Designing a minibinder against an Id-2-related protein

A leucine sits at the end of one of the target's helices, just ahead of a polar loop and a short strand. Together these form the site on our target, a DNA-binding protein inhibitor Id-2-related protein from Gammaproteobacteria. Every structure and binding outcome here comes from computer prediction, with nothing measured.

Target sequence: MPFSTELIEELKVLALFNLDSVNSGIKAHKVAQPEVLAAISRLYAKGLISQPDGGYLTDLGIHCAEQLQSTLRILGATQS

Starting binder, 87 residues: SWFMNQEIRKNGRILILTILDDGKTVILRVIKPDGTVFEKTIPVDDPELLEREVAEFLREQFPELSEESAESLIENILFTIRYILGL

This is the structural model for those sequences.
């Protein structure tokens, strides 16, 4: 399956959550870029975040974000 | 009124990143376990100043972090600001 632009935006949003803390959440009323809002909405529709405008990672979202972060560490990215 | 708010709990402190609804102002706030609050307001119109001010504040507030851990935290905060604001 190819890396779509939409998938990449969803991964970028997941990367915003800090996995080193017990609770990490975001809330956005309006963001400057419509592609970010759409990615947040798609993550909510997939059950990865708790609210359409952000909130906290669900259990599934935590597992997904942990896999992303592990992959980024192996590839040498400095996001954590 | 704010554009975005992010809360991160780290080393017994609460780090709060707030981007105001003017899209040009960032506020970093650290709340210590005793309730003491340190806050810095940073304009985003100068990218070099933004980077320097974020790094200085976070290193000051988390002096116990290793160089690697401090750099990681700084890069995460800068990534969030730049991504949300389209910088």
């Amino acid at each position: 399956m190819p890396f779509s632009t939409e998938l990449i935006e969803e991964l970028k949003v997941l990367a915003l959550f800090n996995l080193d803390s017990v609770n990490s959440g975001i809330k956005a009323h309006k963001v400057a870029q419509p592609e970010v809002l759409a990615a947040i909405s798609r993550l909510y529709a997939k059950g990865l975040i708790s609210q359409p405008d952000g909130g906290y990672l669900t259990d599934l979202g935590i597992h997904c974000a942990e896999q992303l972060q592990s992959t980024l560490r192996i590839l040498g990215a400095t996001q954590s | 009124s704010w554009f975005m708010n992010q809360e991160i709990r780290k080393n017994g402190r609460i780090l709060i990143l707030t981007i105001l609804d003017d899209g040009k102002t960032v506020i970093l706030r650290v709340i210590k376990p005793d309730g003491t609050v340190f806050e810095k307001t940073i304009p985003v119109d100068d990218p070099e100043l933004l980077e320097r001010e974020v790094a200085e504040f976070l290193r000051e507030q988390f002096p116990e972090l290793s160089e690697e851990s401090a750099e990681s935290l700084i890069e995460n905060i800068l990534f969030t600001i730049r991504y949300i604001l389209g910088l």

The binder's first strand pairs with the target's strand, while its second helix covers that leucine, Leu16. Each mutant is built from and compared with the incumbent, the best design so far. All substitutions are in the binder.

Mutant 1. Would you keep Arg9Gln with Phe79Pro, or drop them? Prediction: Drop them; binding suffers. In the incumbent, strand residue Arg9 grazes target Ser21 and Asn23, while Phe79 rests against target Lys12, Ala15 and Leu16. The mutant has no reliable pose. Proline removes an aromatic ring and tends to break helices, making it the likelier culprit, though neither substitution is tested alone.

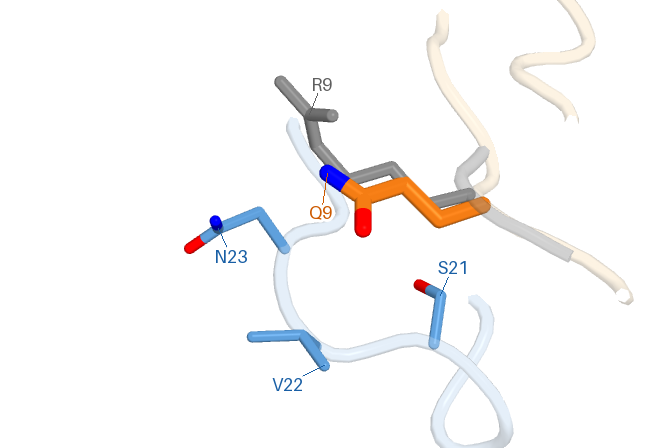
Arg9Gln near target Ser21, Val22 and Asn23, with the old side chain gray, the new one orange and target residues blue. The close-ups each come from a single predicted structure, whose polar contacts are dashed; the text follows the consensus of the predictions, so the two can differ.

Mutant 2. Is Lys10Tyr with Phe79Lys worth making? Prediction: Probably not; binding falls. Binder Lys10 only brushes target Asp20 beforehand, and the mutant cannot be placed with confidence. Lysine at 79 would bring a positive charge to a greasy patch beside target Lys12, a plausible mismatch, but the tyrosine may share the blame.

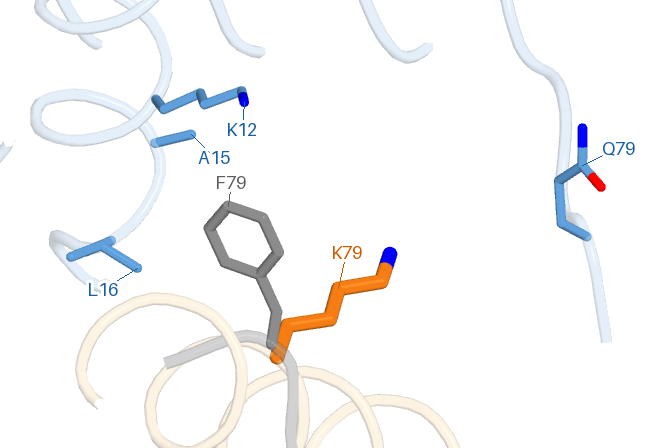
Phe79Lys beside target Lys12, Ala15 and Leu16.

Mutant 3. What affinity change do you expect from Met4Phe? Prediction: An increase. From the binder's first strand, methionine touches target Ile26, whereas phenylalanine reaches both Ile26 and Leu16. The broad ring probably buries more hydrophobic surface between the target's strand and helix. This mutant becomes the incumbent.

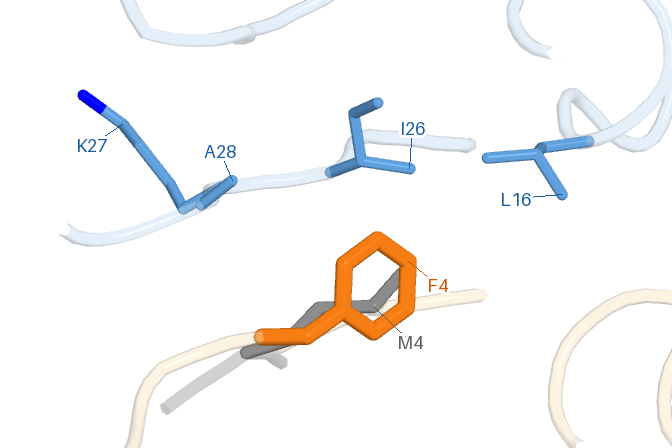
Met4Phe with target Leu16, Ile26, Lys27 and Ala28.

Mutant 4. Does Gln6Glu with Asp21Ser make a stronger binder than the incumbent? Prediction: No, a weaker one. Binder Gln6 hydrogen-bonds to the backbone of target Leu16 and leans on Ile26; glutamate bonds to target Asn18 instead. The pose shifts, and although new bonds form, strand pairing with target Lys27 and His29 disappears, as does Phe4's contact with Leu16. Binder loop residue 21 skims target Val31 either way. The likelier cause is that glutamate cannot donate a hydrogen bond as glutamine does.

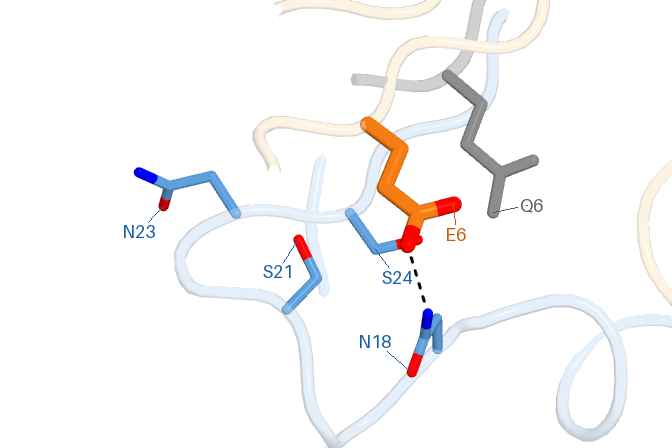
Gln6Glu near target Asn18, Ser21, Asn23 and Ser24.

Mutant 5. Do Glu7Phe, Ser72Asn and Ile84Lys together damage binding? Prediction: They do, severely. Previously, Glu7 pairs its backbone with target Gly25, and on the binder's second helix Ser72 lies just within reach of target Asp20 while Ile84 makes a backbone hydrogen bond to target Gln33. No dependable pose emerges afterward, so the damage cannot be assigned to one substitution.

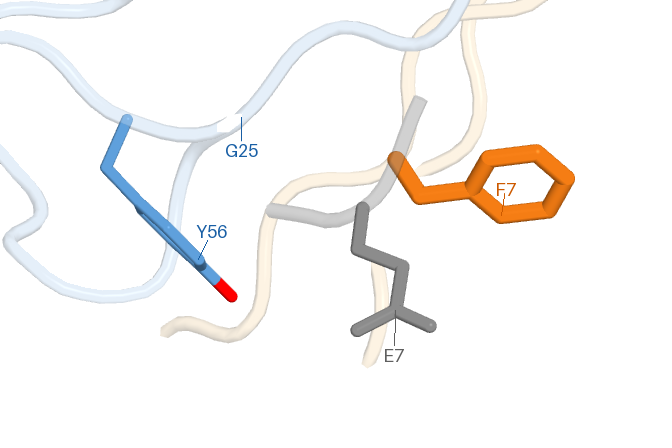
Glu7Phe with target Gly25 and Tyr56.

Mutant 6. Does Leu65Lys help or hurt? Prediction: It hurts. Neither side chain makes lasting contact with the target from this binder loop, yet binder Arg9 loses a backbone hydrogen bond to target Ser21. Local contacts offer no explanation; perhaps leucine supports the binder's own fold.

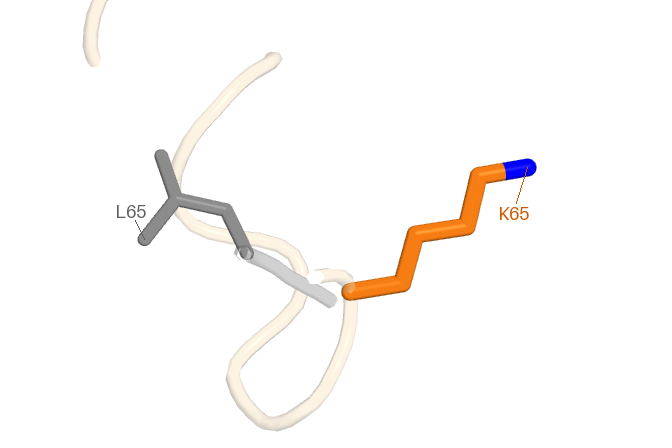
Leu65Lys, with no target residue close enough to draw.

Mutant 7. Would you keep Leu85Gln or drop it? Prediction: Drop it; binding suffers badly. Leu85, at the end of the binder's second helix, has only a glancing contact with target Gln33, yet the mutant has no trustworthy pose. So small a contact hardly explains this, and the leucine may instead anchor the helix to the binder's core.

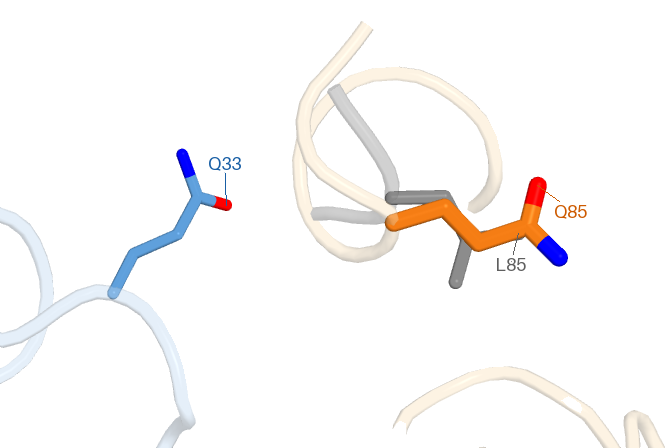
Leu85Gln near target Gln33.

Mutant 8. Is Arg9Glu with Ile84Leu worth making? Prediction: Probably, yes; binding gains. Arg9 has a backbone bond to target Ser21 and touches Asn23. Glutamate pairs its backbone with target Val22 and Asn23, rests on Val22 and makes a further hydrogen bond to Asn23. Binder Lys10 also gains a bond to the backbone of target Asp20, while residue 84 keeps its bond to target Gln33. A closer fit along the target loop may explain the gain, though the substitutions are not separated. Both enter the incumbent.

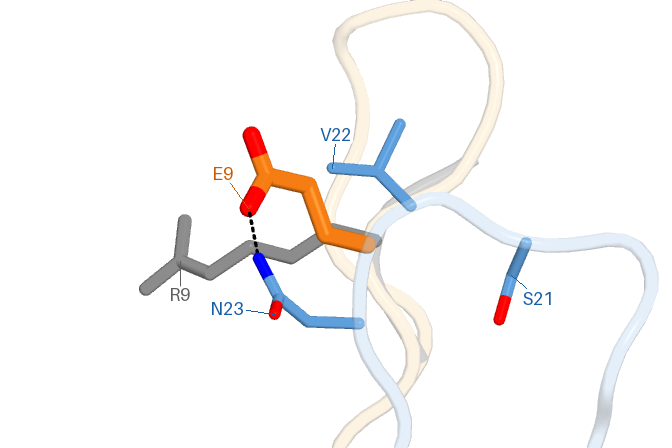
Arg9Glu alongside target Ser21, Val22 and Asn23.

Mutant 9. What affinity change do you expect from Tyr83Val? Prediction: A large decrease. From the binder's second helix, tyrosine hydrogen-bonds to target Glu9 and lies against that residue, Lys12, Leu16 and Val36. Valine retains only Lys12 and Leu16. Binder Leu84 now touches Leu16, but bonds to target Ala15, Asp20 and Val22 vanish. The site appears to need tyrosine's reach, its hydroxyl, or both.

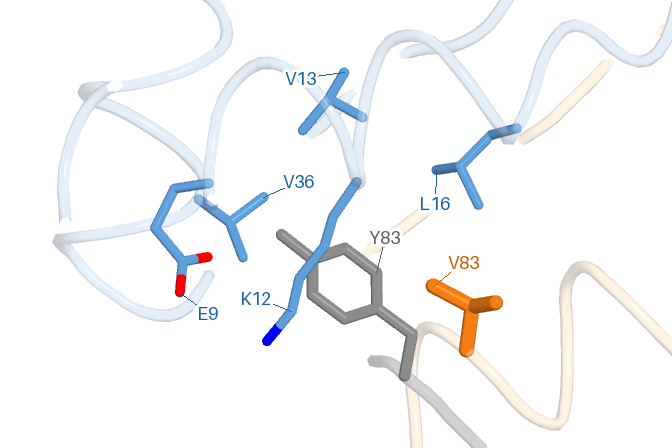
Tyr83Val among target Glu9, Lys12, Val13, Leu16 and Val36.

Mutant 10. Does Lys10Asn make a stronger binder than the incumbent? Prediction: No, a much weaker one. Binder Lys10 bonds to the backbone of target Asp20, whereas asparagine holds no steady contact. Bonds from binder Glu9 to target Val22 and from binder Asn76 to target Leu16 also go. Lysine's length and positive charge probably help secure this acidic stretch of loop.

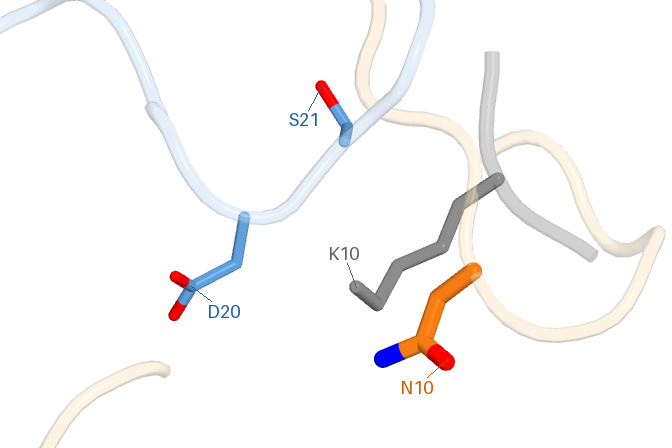
Lys10Asn near target Asp20 and Ser21.

Mutant 11. Does Glu7Asp with Ile8Leu damage binding? Prediction: It does, heavily. In the incumbent, Glu7 pairs with target Gly25 and Ile8 touches target Asn18; the mutant's placement is uncertain. Both substitutions look conservative, but each replacement favors a strand less than the original, which might loosen the pairing. Their separate effects are unknown.

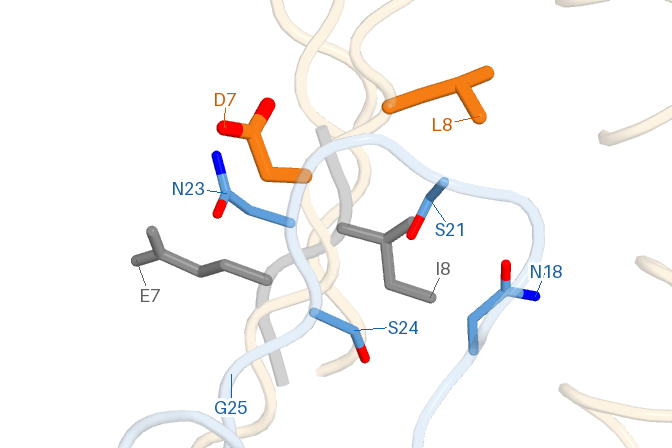
Ile8Leu and Glu7Asp near target Asn18, Ser21, Asn23, Ser24 and Gly25.

Mutant 12. Does Leu84Asn help or hurt? Prediction: It hurts a great deal. The backbone bond to target Gln33 survives, but binder Lys10 and Asn76 lose their bonds to the backbones of target Asp20 and Ala15. Since isoleucine and leucine both serve here, a hydrophobic side chain may be needed to seat the binder's helix.

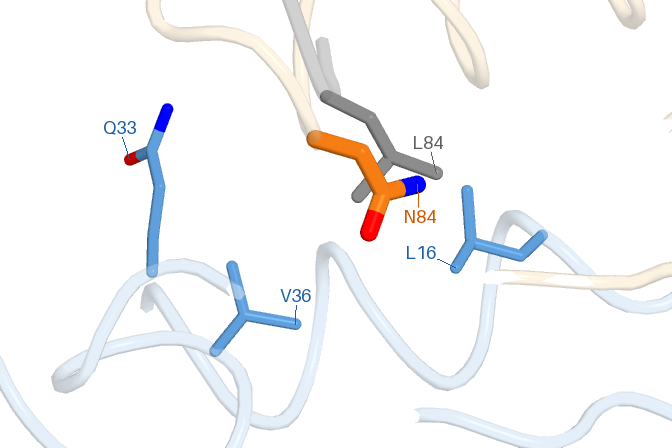
Leu84Asn with target Leu16, Gln33 and Val36.

Mutant 13. Would you keep Asn5Glu, Ile8Gln and Asp21Glu, or drop them? Prediction: Keep them; binding improves. Where binder Ile8 merely touches target Asn18, glutamine hydrogen-bonds to Asn18 and Ser21 and also contacts Ser24. Residue 5 keeps its backbone pairing with target Lys27, whose charge could suit glutamate, and residue 21 has no steady contact before or after. The gain comes despite binder Glu9 losing its pairing with target Asn23, and binder Asn76 its bonds to target Ala15 and Asn18. An amide suits this polar loop, though Gln8 cannot be credited alone. All three enter the incumbent.

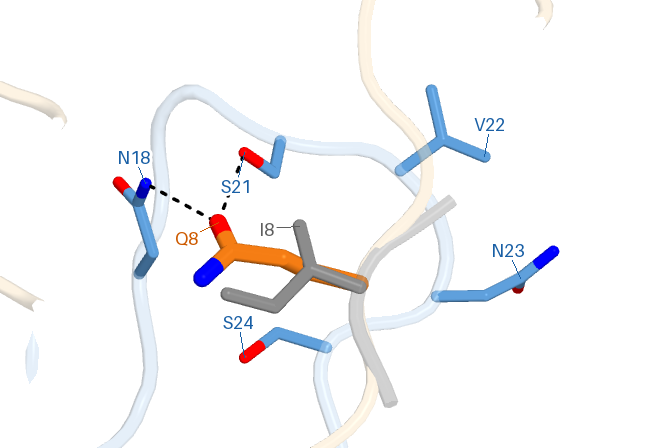
Ile8Gln beside target Asn18, Ser21, Val22, Asn23 and Ser24.

Mutant 14. Is Phe3Tyr with Leu49Glu worth making? Prediction: Probably not; binding falls. Binder Phe3 pairs with target His29 and Lys30 and rests on Lys30; tyrosine keeps only the His29 pairing. Residue 49, in the binder's first helix, makes no regular target contact in either form, but a charge there could unsettle the fold. The cause remains open.

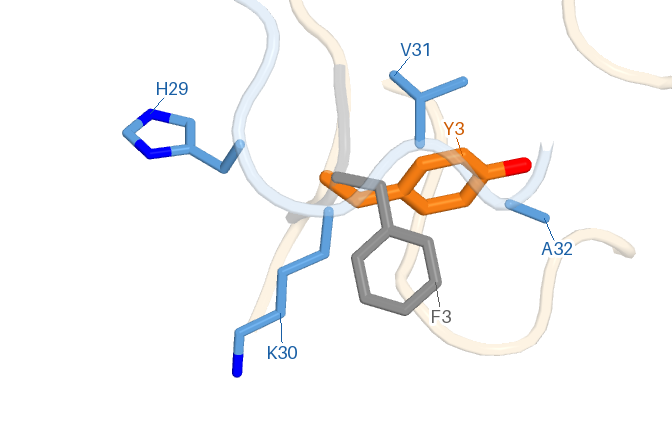
Phe3Tyr near target His29, Lys30, Val31 and Ala32.

Mutant 15. What affinity change do you expect from Glu9Asp in the binder? Prediction: A steep decrease. Glutamate pairs with and lies against target Val22, while the aspartate mutant finds no convincing pose. The charge is unchanged, so the shorter side chain or aspartate's poorer fit to a strand is probably responsible.

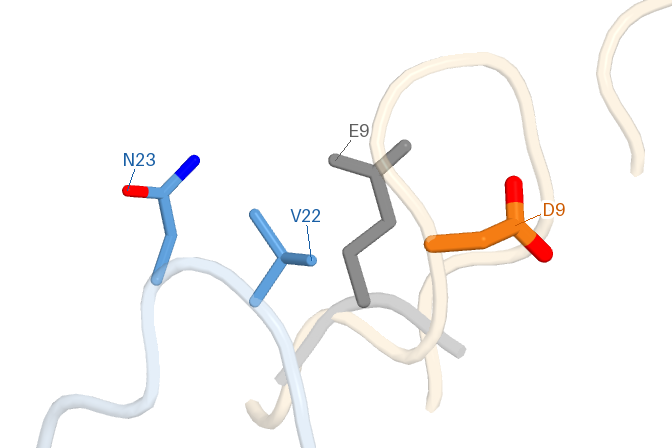
Glu9Asp near target Val22 and Asn23.

Mutant 16. Do Trp2Gly, Phe3Tyr and Asn76His make a stronger binder than the incumbent? Prediction: No, a roughly equivalent one, and the incumbent stays. Glycine gives up Trp2's contacts with target Lys27 and His29, and Tyr3 again loses target Lys30. On the binder's second helix, histidine preserves Asn76's bond to the backbone of target Leu16 and its contact with Asn18. Unless the effects cancel, the binder's tip seems forgiving, which casts more suspicion on Leu49Glu in mutant 14.

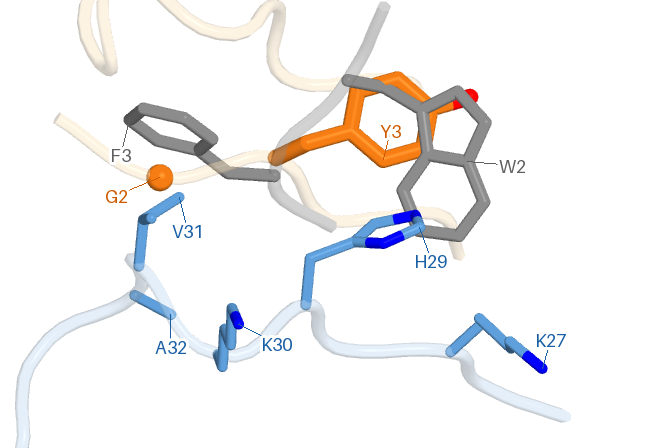
Phe3Tyr and Trp2Gly near target Lys27, His29, Lys30, Val31 and Ala32.

The best design overall is mutant 13, carrying Met4Phe, Asn5Glu, Ile8Gln, Arg9Glu, Asp21Glu and Ile84Leu. It is predicted to bind far better than the start, with a confidently modelled interface.

Final sequence: SWFFEQEQEKNGRILILTILEDGKTVILRVIKPDGTVFEKTIPVDDPELLEREVAEFLREQFPELSEESAESLIENILFTIRYLLGL

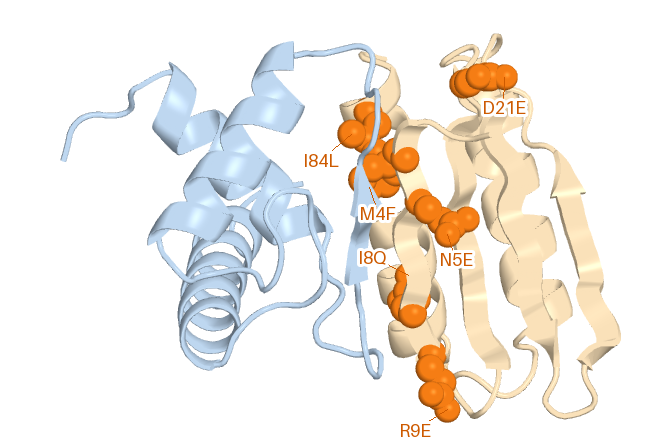
The final complex, with the target pale blue, the binder pale orange and side chains that differ from the start shown as orange spheres.

What does this target want? The predictions favor a binder strand whose backbone pairs with target Gly25, Lys27 and His29, together with aromatic cover around target Leu16 from binder Phe4, Phe79 and Tyr83, the last also bonding to target Glu9. Beside Leu16 and along the target's polar loop, they favor long hydrogen-bonding side chains: binder Gln6, Gln8, Glu9 and Lys10. Binder positions 65, 84 and 85 do best kept hydrophobic, despite little direct side-chain contact.

The predictions argue against shortening binder residues 9, 10 or 83. With less certainty, because these substitutions come in combinations, they also discourage proline or lysine at 79, an acid at 6 and a charge at 49.